# Substitutions in an antibody Fv modelled against PqqD

The target was coenzyme PQQ synthesis protein D (PqqD) from Actinokineospora, or possibly one domain of it: MSVSLRAEVSMATSALGAVLLDERTGKYWQLNRSGKQVLETLLAGGTLPDVVAAVTSVYRADPDTVAADAEDLVAHLLSSGLITR

The starting antibody Fv: VH: EVQLQESGPSLVKPSQTLSLTCSVTGDSVTSIDWSWIRKFPGNKLEYMGYISYDGSTYYHPSLKSRISITRDTSKNQYYLQLNSVTTEDTATYYCASGGLDVWGAGTTVTVSS VL: DIVLTQSPATLSVTPGDSVSLSCRASQSVGKNLHWYQQKSHESPRLLIKYASFLLSGIPSRFSGSGSGTDFTLSINSVETEDFGMYFCQQSKSDPWTFGGGTKLEIK

Predicted complex (target, then binder):
């Protein structure tokens, strides 16, 4: 699953999460720690299994739930125009 | 990069409380889940329990009456307390990230009179 | 508790040999089976997650297979640095449990 930020979108990260800024509109989107981890893995060219491995390295979470939540996040970011496939 | 280091006594007398500290660097103790594992003589590993990022805990059923896992956010540490120890609690104790991807170096504790 | 049984208890090999280590679960764990290496005086090192996912930085001569109750860790062309203990661990059900280990030693 390969994704990229849209050209007009920037991302600022911290230890606690990330902020995506649409530079044309000034609107922003906040990701918590796990959402940041999901997106960073995918932006680096990772697959859904890579996302599951990364999230479960730090959280005691069900891998199927992690995969489903990651897919939901990607769908929201796509529909919001923040990332592309 | 997350790094973990266990510290505490190497010798504890039977019936006393074993108290160990895990010092965390590279991440906040409140950001993710943290585990305690021990390895007995003879290479038997036992998962003891964890403290979640939100402070909730899980304990191995055989230890539930004697174990406590806590944390101190100001020191970026989390702790293992094991009450009423016996010689059967002699082991090397490890702290680790929630999924057991990253482990501390381990600390050997002997329970002996 | 889910019991994990590793076999053999000890494997004696010459560097360059290829080996397979077995882990069997007392009930299905699906793919929730992980492999660790522990060398003398070191902490465990995660090699493989979820039966077959090789972690970054782990040599490609390591691979894992299986699902349900029967799992294998394979090392293609053992190197001198590979000698040590190997443990499997399941994360399907609490309490999480480990196998008894396989010692890989030089012949």
């Amino acid at each position: 699953m390969s994704v990229s930020l849209r050209a007009e979108v920037s991302m600022a990260t911290s230890a606690l999460g990330a902020v995506l800024l649409d530079e044309r509109t000034g609107k922003y989107w906040q990701l918590n720690r796990s959402g940041k981890q999901v997106l960073e893995t995918l932006l680096a060219g990772g697959t859904l299994p890579d996302v599951v491995a990364a999230v479960t390295s730090v959280y005691r979470a069900d891998p199927d739930t992690v995969a489903a939540d990651a897919e939901d996040l990607v769908a929201h970011l796509l529909s919001s125009g923040l990332i592309t496939r | 990069e997350v790094q973990l280091q266990e510290s505490g006594p190497s010798l504890v007398k039977p019936s006393q409380t074993l108290s160990l500290t895990c010092s965390v660097t590279g991440d906040s103790v409140t950001s993710i889940d943290w585990s305690w594992i021990r390895k007995f003589p003879g290479n038997k590993l036992e998962y003891m329990g964890y403290i979640s990022y939100d402070g909730s805990t899980y304990y191995h059923p055989s230890l539930k009456s004697r174990i406590s896992i806590t944390r101190d956010t100001s020191k970026n540490q989390y702790y293992l307390q094991l009450n009423s120890v016996t010689t059967e609690d002699t082991a090397t104790y490890y702290c680790a990230s929630g999924g057991l991807d990253v482990w501390g170096a381990g600390t050997t504790v002997t329970v002996s009179s | 508790d889910i019991v994990l049984t590793q076999s053999p208890a000890t494997l004696s090999v010459t560097p360059g040999d290829s080996v397979s280590l077995s882990c069997r679960a007392s009930q299905s764990v699906g793919k929730n089976l992980h492999w660790y290496q522990q060398k003398s005086h070191e902490s465990p090192r995660l090699l493989i997650k979820y039966a077959s996912f090789l972690l970054s930085g782990i040599p490609s001569r390591f691979s894992g297979s299986g699902s349900g109750t029967d799992f294998t860790l394979s090392i293609n062309s053992v190197e001198t640095e590979d000698f040590g203990m190997y443990f499997c661990q399941q994360s399907k059900s609490d309490p999480w449990t480990f196998g008894g280990g396989t010692k890989l030693e030089i012949k």

The site comprised helical residues, including Arg33 and much of Pro49 to Val58, plus Leu16 and the Tyr59 to Asp62 loop leading to Pro63. Target residues carry no prefix, while H: and L: mark the antibody's heavy and light chains, each numbered sequentially.

All structures and effects here were computed, and none was confirmed by experiment. Each mutant was built on, and compared with, the best design so far, called the incumbent.

## 1. H:Tyr50 and H:Tyr53

With glutamine in place of H:Tyr50 and phenylalanine in place of H:Tyr53, predicted affinity fell sharply. These CDR-H2 rings had rested against Arg60 and Tyr59, respectively. The mutant had no reliable pose, and this pairing alone could not show which substitution was responsible.

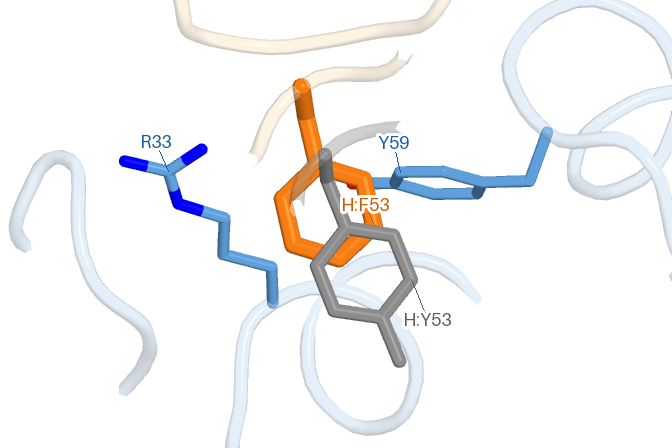
Phenylalanine in place of H:Tyr53 near Arg33 and Tyr59, with the old side chain gray, the new one orange and target residues blue. Here and below, any dashes link polar atoms that lie close in one sampled model; the text follows the consensus of the predictions, so the two can differ.

## 2. H:Ile32

Leucine in place of H:Ile32, in CDR-H1, was predicted to bind better and became the incumbent. Both side chains lay against Val58 and Tyr59, so the contacts did not explain the gain. Leucine branches farther from the backbone and may have fitted this hydrophobic patch more comfortably.

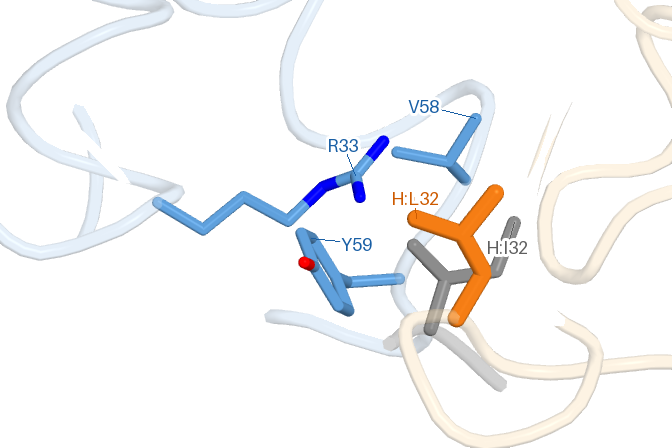
Leucine in place of H:Ile32, with Arg33, Val58 and Tyr59.

## 3. L:Gly30

Serine in place of L:Gly30 left predicted affinity essentially unchanged and was not kept. Neither residue at this CDR-L1 position touched the target consistently, so the added hydroxyl apparently had nothing to engage.

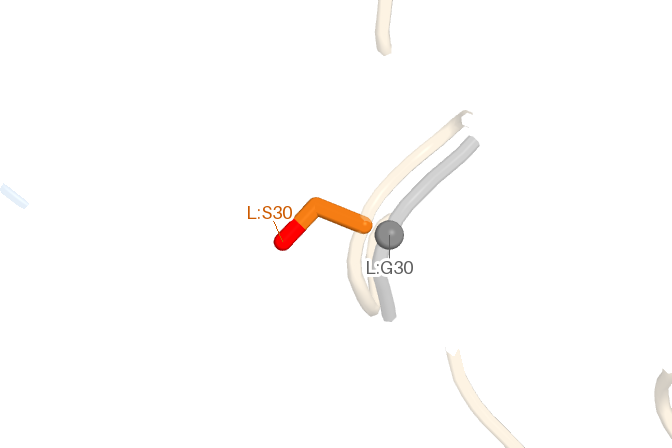
Serine in place of L:Gly30, with no target residue near enough to draw.

## 4. L:Asn32

Lysine in place of L:Asn32, also in CDR-L1, made little difference to predicted affinity, and the incumbent stayed. Asparagine had only grazed Pro63, whereas lysine packed against it and formed a salt bridge with Asp62. The cost of drawing charged groups out of water may have offset the new attraction.

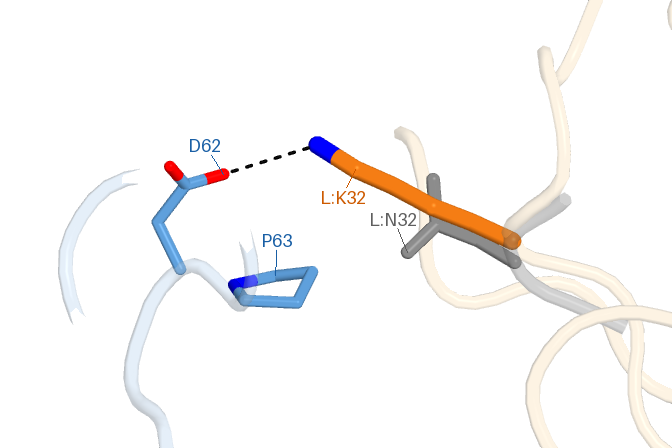
Lysine in place of L:Asn32, with Asp62 and Pro63.

## 5. H:Asp33 and H:Leu100

A mutant with glycine in place of H:Asp33 and asparagine in place of H:Leu100 was predicted to bind far worse. In CDR-H1, the aspartate had hydrogen-bonded backbone to backbone with Val58, leaned on Tyr59 and reached the Arg60 backbone with its side chain. The CDR-H3 leucine had merely brushed Ser57.

No dependable pose emerged. Losing the aspartate's side chain was a plausible cause, but neither substitution was tested alone.

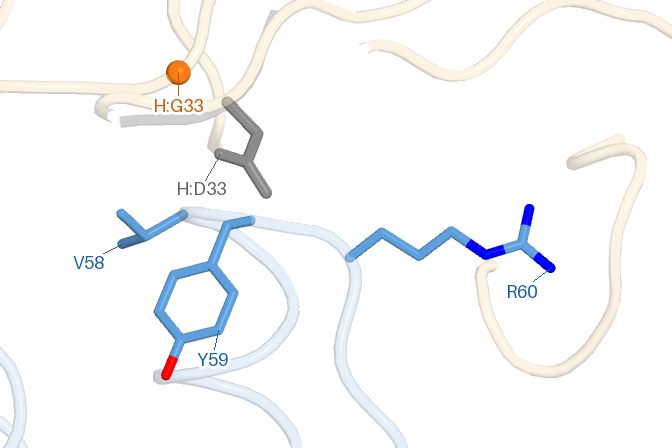
Glycine in place of H:Asp33, with Val58, Tyr59 and Arg60.

## 6. H:Asp27 and L:Tyr50

Threonine in place of H:Asp27, together with isoleucine in place of L:Tyr50, lowered predicted affinity greatly. The CDR-H1 aspartate had formed a salt bridge with Arg33, while the CDR-L2 tyrosine had hydrogen-bonded to Thr56 and packed against Thr56 and Pro63. The mutant lacked both the charge and the ring, and its pose was uncertain. Either loss could have mattered.

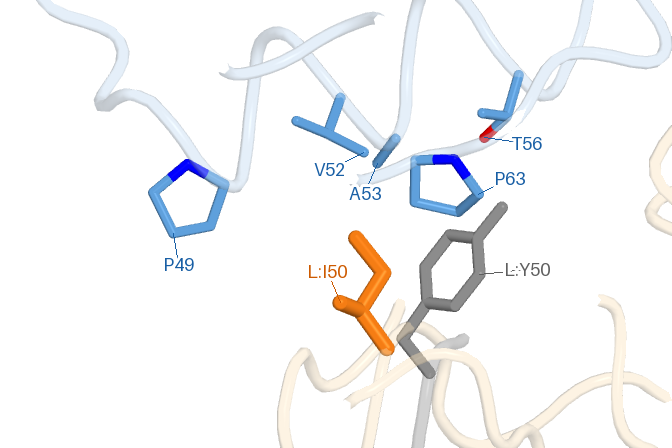
Isoleucine in place of L:Tyr50, with Pro49, Val52, Ala53, Thr56 and Pro63.

## 7. H:Asp33 and H:Tyr50

With phenylalanine in place of H:Asp33 and aspartate in place of H:Tyr50, the Fv was predicted to bind much worse. Both original residues had engaged Arg60, one at its backbone and the other by packing. Phenylalanine could not supply the side-chain hydrogen bond, and aspartate offered no ring. No convincing pose remained, and the effects could not be separated.

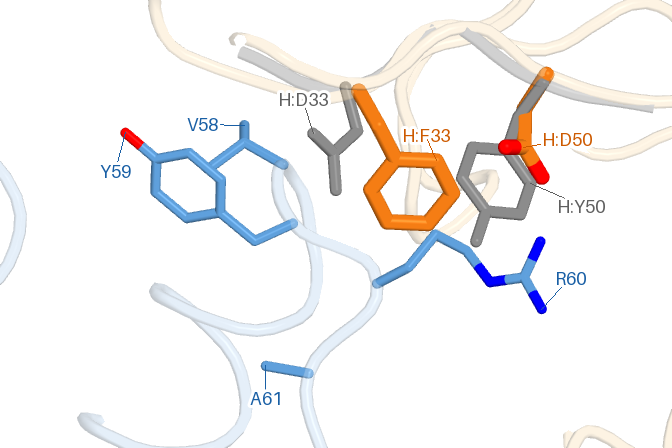
Phenylalanine in place of H:Asp33 and aspartate in place of H:Tyr50, laid onto the incumbent's pose beside Val58, Tyr59, Arg60 and Ala61.

## 8. L:Lys49

Predicted affinity dropped steeply with isoleucine in place of L:Lys49. This framework lysine had lain along Ala53 and hydrogen-bonded to its backbone and to Thr56. Isoleucine is shorter and has no side-chain donor, which may explain why the mutant could not be placed with confidence.

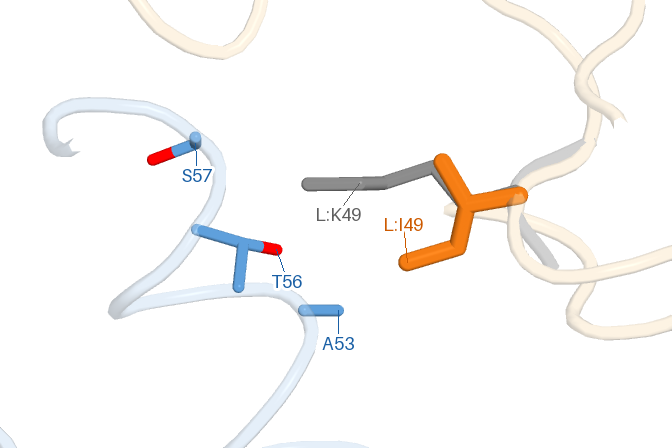
Isoleucine in place of L:Lys49, laid onto the incumbent's pose beside Ala53, Thr56 and Ser57.

## 9. H:Tyr50

Glutamine in place of H:Tyr50, this time alone, was predicted to bind far worse. The tyrosine's packing against Arg60 gave way to an uncertain pose, suggesting that the arginine needed a flat aromatic face. This substitution was enough to account for mutant 1, leaving the effect of phenylalanine in place of H:Tyr53 unknown.

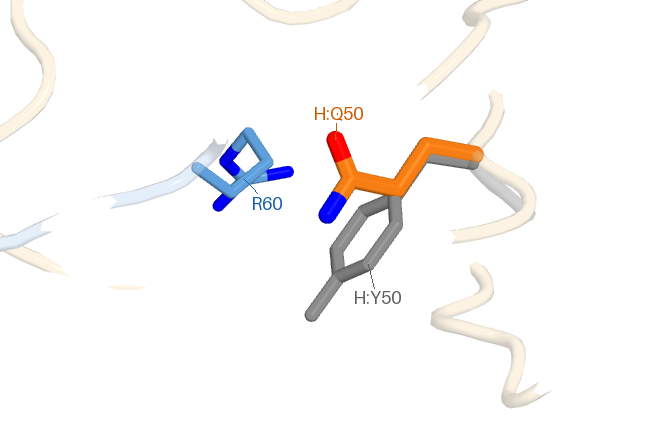
Glutamine in place of H:Tyr50, laid onto the incumbent's pose beside Arg60.

## 10. L:Tyr50

With leucine in place of L:Tyr50, predicted affinity fell, and the incumbent stood. Leucine still packed against Pro63 but lost the tyrosine's packing and hydrogen bond with Thr56. L:Lys49 gained packing on Thr56 and a hydrogen bond to its backbone, while the distant salt bridge between H:Asp27 and Arg33 disappeared. Hydrophobic bulk seemed to do only part of the tyrosine's job.

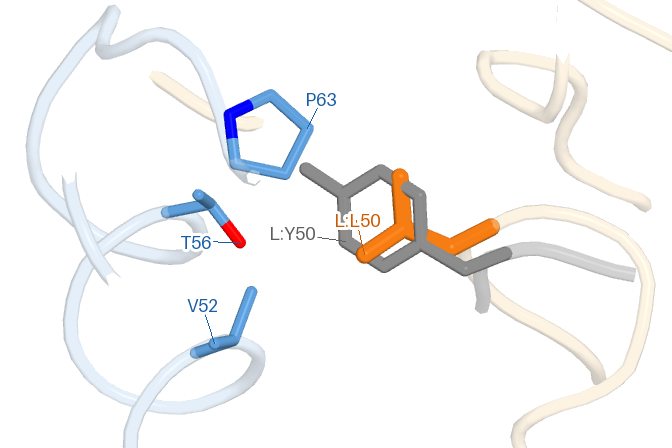
Leucine in place of L:Tyr50, with Val52, Thr56 and Pro63.

## 11. H:Asp27

Glutamine in place of H:Asp27 brought a large fall in predicted affinity. No trustworthy pose was found, and a neutral amide could not reproduce the salt bridge with Arg33. Charge probably mattered here, although glutamine's extra length may also have contributed.

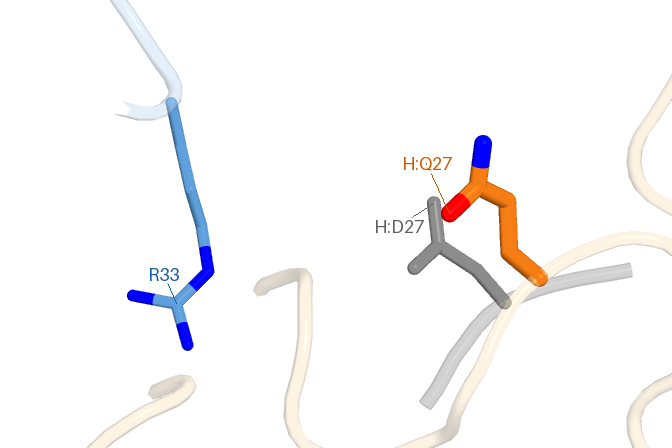
Glutamine in place of H:Asp27, with Arg33.

## 12. L:Tyr50

The mutant with threonine in place of L:Tyr50 was predicted to bind much worse, and its pose was unreliable. Threonine kept a hydroxyl but was probably too short to span Thr56 and Pro63 as tyrosine had. The milder loss with leucine also suggested that reach mattered.

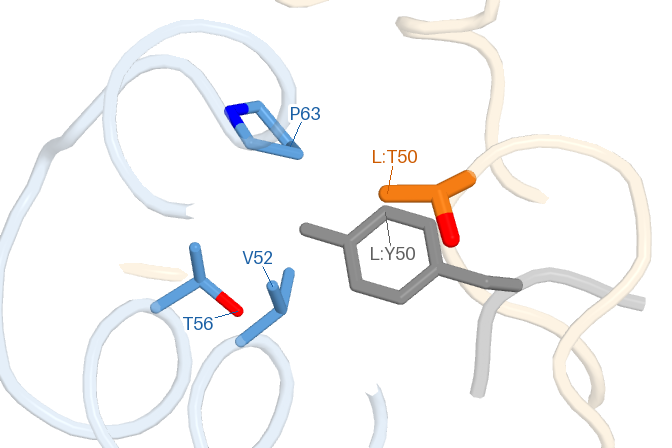
Threonine in place of L:Tyr50, with Val52, Thr56 and Pro63.

## 13. H:Gly99

Predicted affinity fell a long way with glutamine in place of H:Gly99. This CDR-H3 glycine had come close enough to Ser57 for their backbones to hydrogen-bond. A side chain may have crowded that approach or altered the loop's shape, though the mutant gave no clear pose to check.

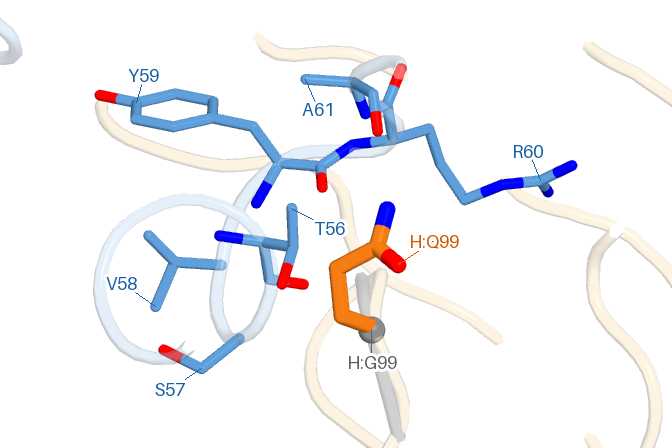
Glutamine in place of H:Gly99, laid onto the incumbent's pose beside target residues Thr56 to Ala61.

## 14. H:Tyr50

Glutamate in place of H:Tyr50 was predicted to bind far worse. Although its charge complemented Arg60, no credible pose survived the loss of the ring that had packed there. Glutamine, glutamate and, in a pair, aspartate had all fared similarly, pointing to a need for aromatic surface.

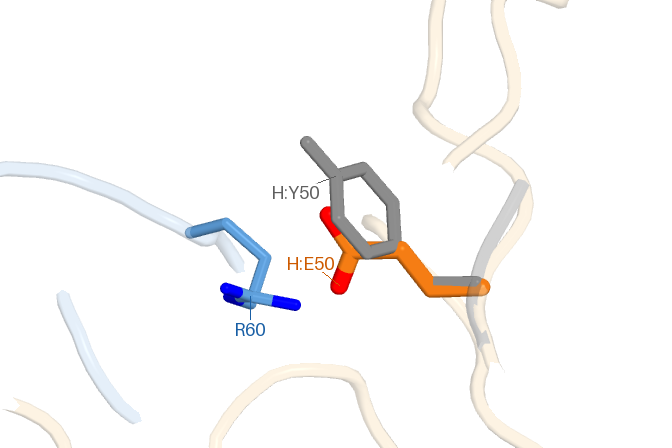
Glutamate in place of H:Tyr50, laid onto the incumbent's pose beside Arg60.

## 15. H:Ser31

With glutamate in place of H:Ser31, in CDR-H1, predicted affinity rose, and the mutant became the incumbent. Like serine, glutamate packed against Arg33 and hydrogen-bonded to Tyr59 through its own backbone. The unchanged contacts left the gain unexplained. Negative charge near Arg33 may have helped, although no new salt bridge appeared.

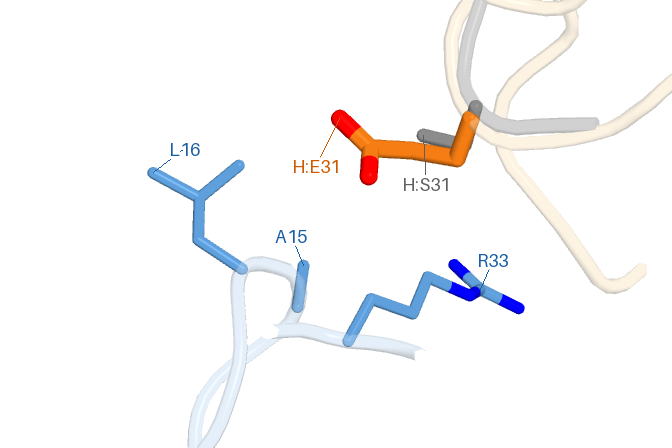
Glutamate in place of H:Ser31, with Ala15, Leu16 and Arg33.

## 16. L:Asn32 and L:Phe53

Lysine in place of L:Asn32, combined with tyrosine in place of L:Phe53, was predicted to bind better and was carried forward. Lysine again turned a glancing touch on Pro63 into packing and formed a salt bridge with Asp62. In CDR-L2, tyrosine kept phenylalanine's contacts with Pro49, Asp50 and Ala53 and added a hydrogen bond to Asp50. H:Asp33 also gained packing against Arg60.

Lysine alone had made little difference on an earlier incumbent, which hinted at a role for the new hydroxyl. Tyrosine was never tested alone, however, so the gain belonged to the pair.

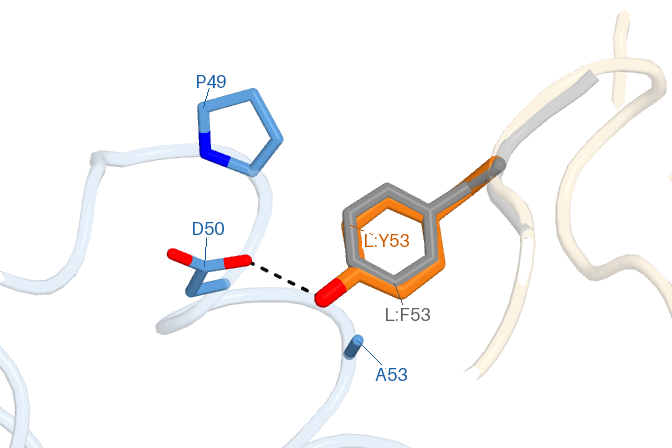
Tyrosine in place of L:Phe53, with Pro49, Asp50 and Ala53.

## The final design

The best design overall was mutant 16: VH: EVQLQESGPSLVKPSQTLSLTCSVTGDSVTELDWSWIRKFPGNKLEYMGYISYDGSTYYHPSLKSRISITRDTSKNQYYLQLNSVTTEDTATYYCASGGLDVWGAGTTVTVSS VL: DIVLTQSPATLSVTPGDSVSLSCRASQSVGKKLHWYQQKSHESPRLLIKYASYLLSGIPSRFSGSGSGTDFTLSINSVETEDFGMYFCQQSKSDPWTFGGGTKLEIK

It carried H:Glu31, H:Leu32, L:Lys32 and L:Tyr53, had a confidently modelled interface and was predicted to bind far better than the starting Fv.

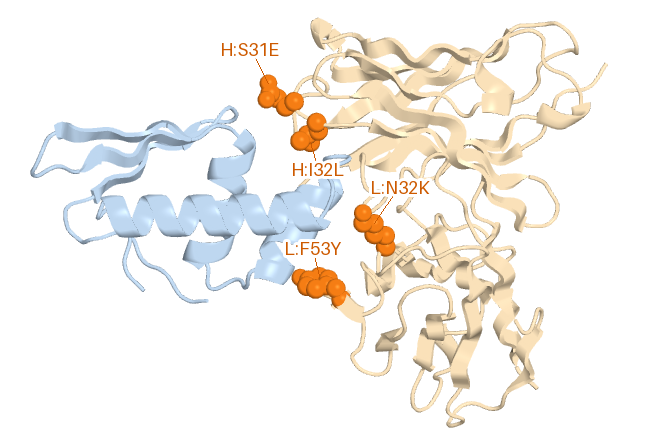
The final complex, with the target pale blue, the binder pale orange and side chains that differ from the start as orange spheres.

## What the predictions favored against PqqD

Near Arg33, the predictions favored acidic residues at H:27 and H:31, with leucine at H:32 against Val58 and Tyr59. Arg60 appeared to need an aromatic ring at H:50, and it was also held by H:Tyr47, L:Asp94 and L:Trp96, which were never varied. Close backbone approaches to Ser57 and Val58 came from H:Gly99 and H:Asp33, though the aspartate was changed only in pairs.

Along the helix bearing Ala53 and Thr56, the predictions favored side chains that could both pack and hydrogen-bond: lysine at L:49 and tyrosine at L:50. Tyrosine at L:53 and lysine at L:32, facing Asp50 and Asp62, were favored in combination.

The changes to avoid, on these predictions, were removing the charge at H:27, trading either chain's Tyr50 for a smaller nonaromatic residue, putting a nonpolar residue at L:49 and adding bulk at H:99.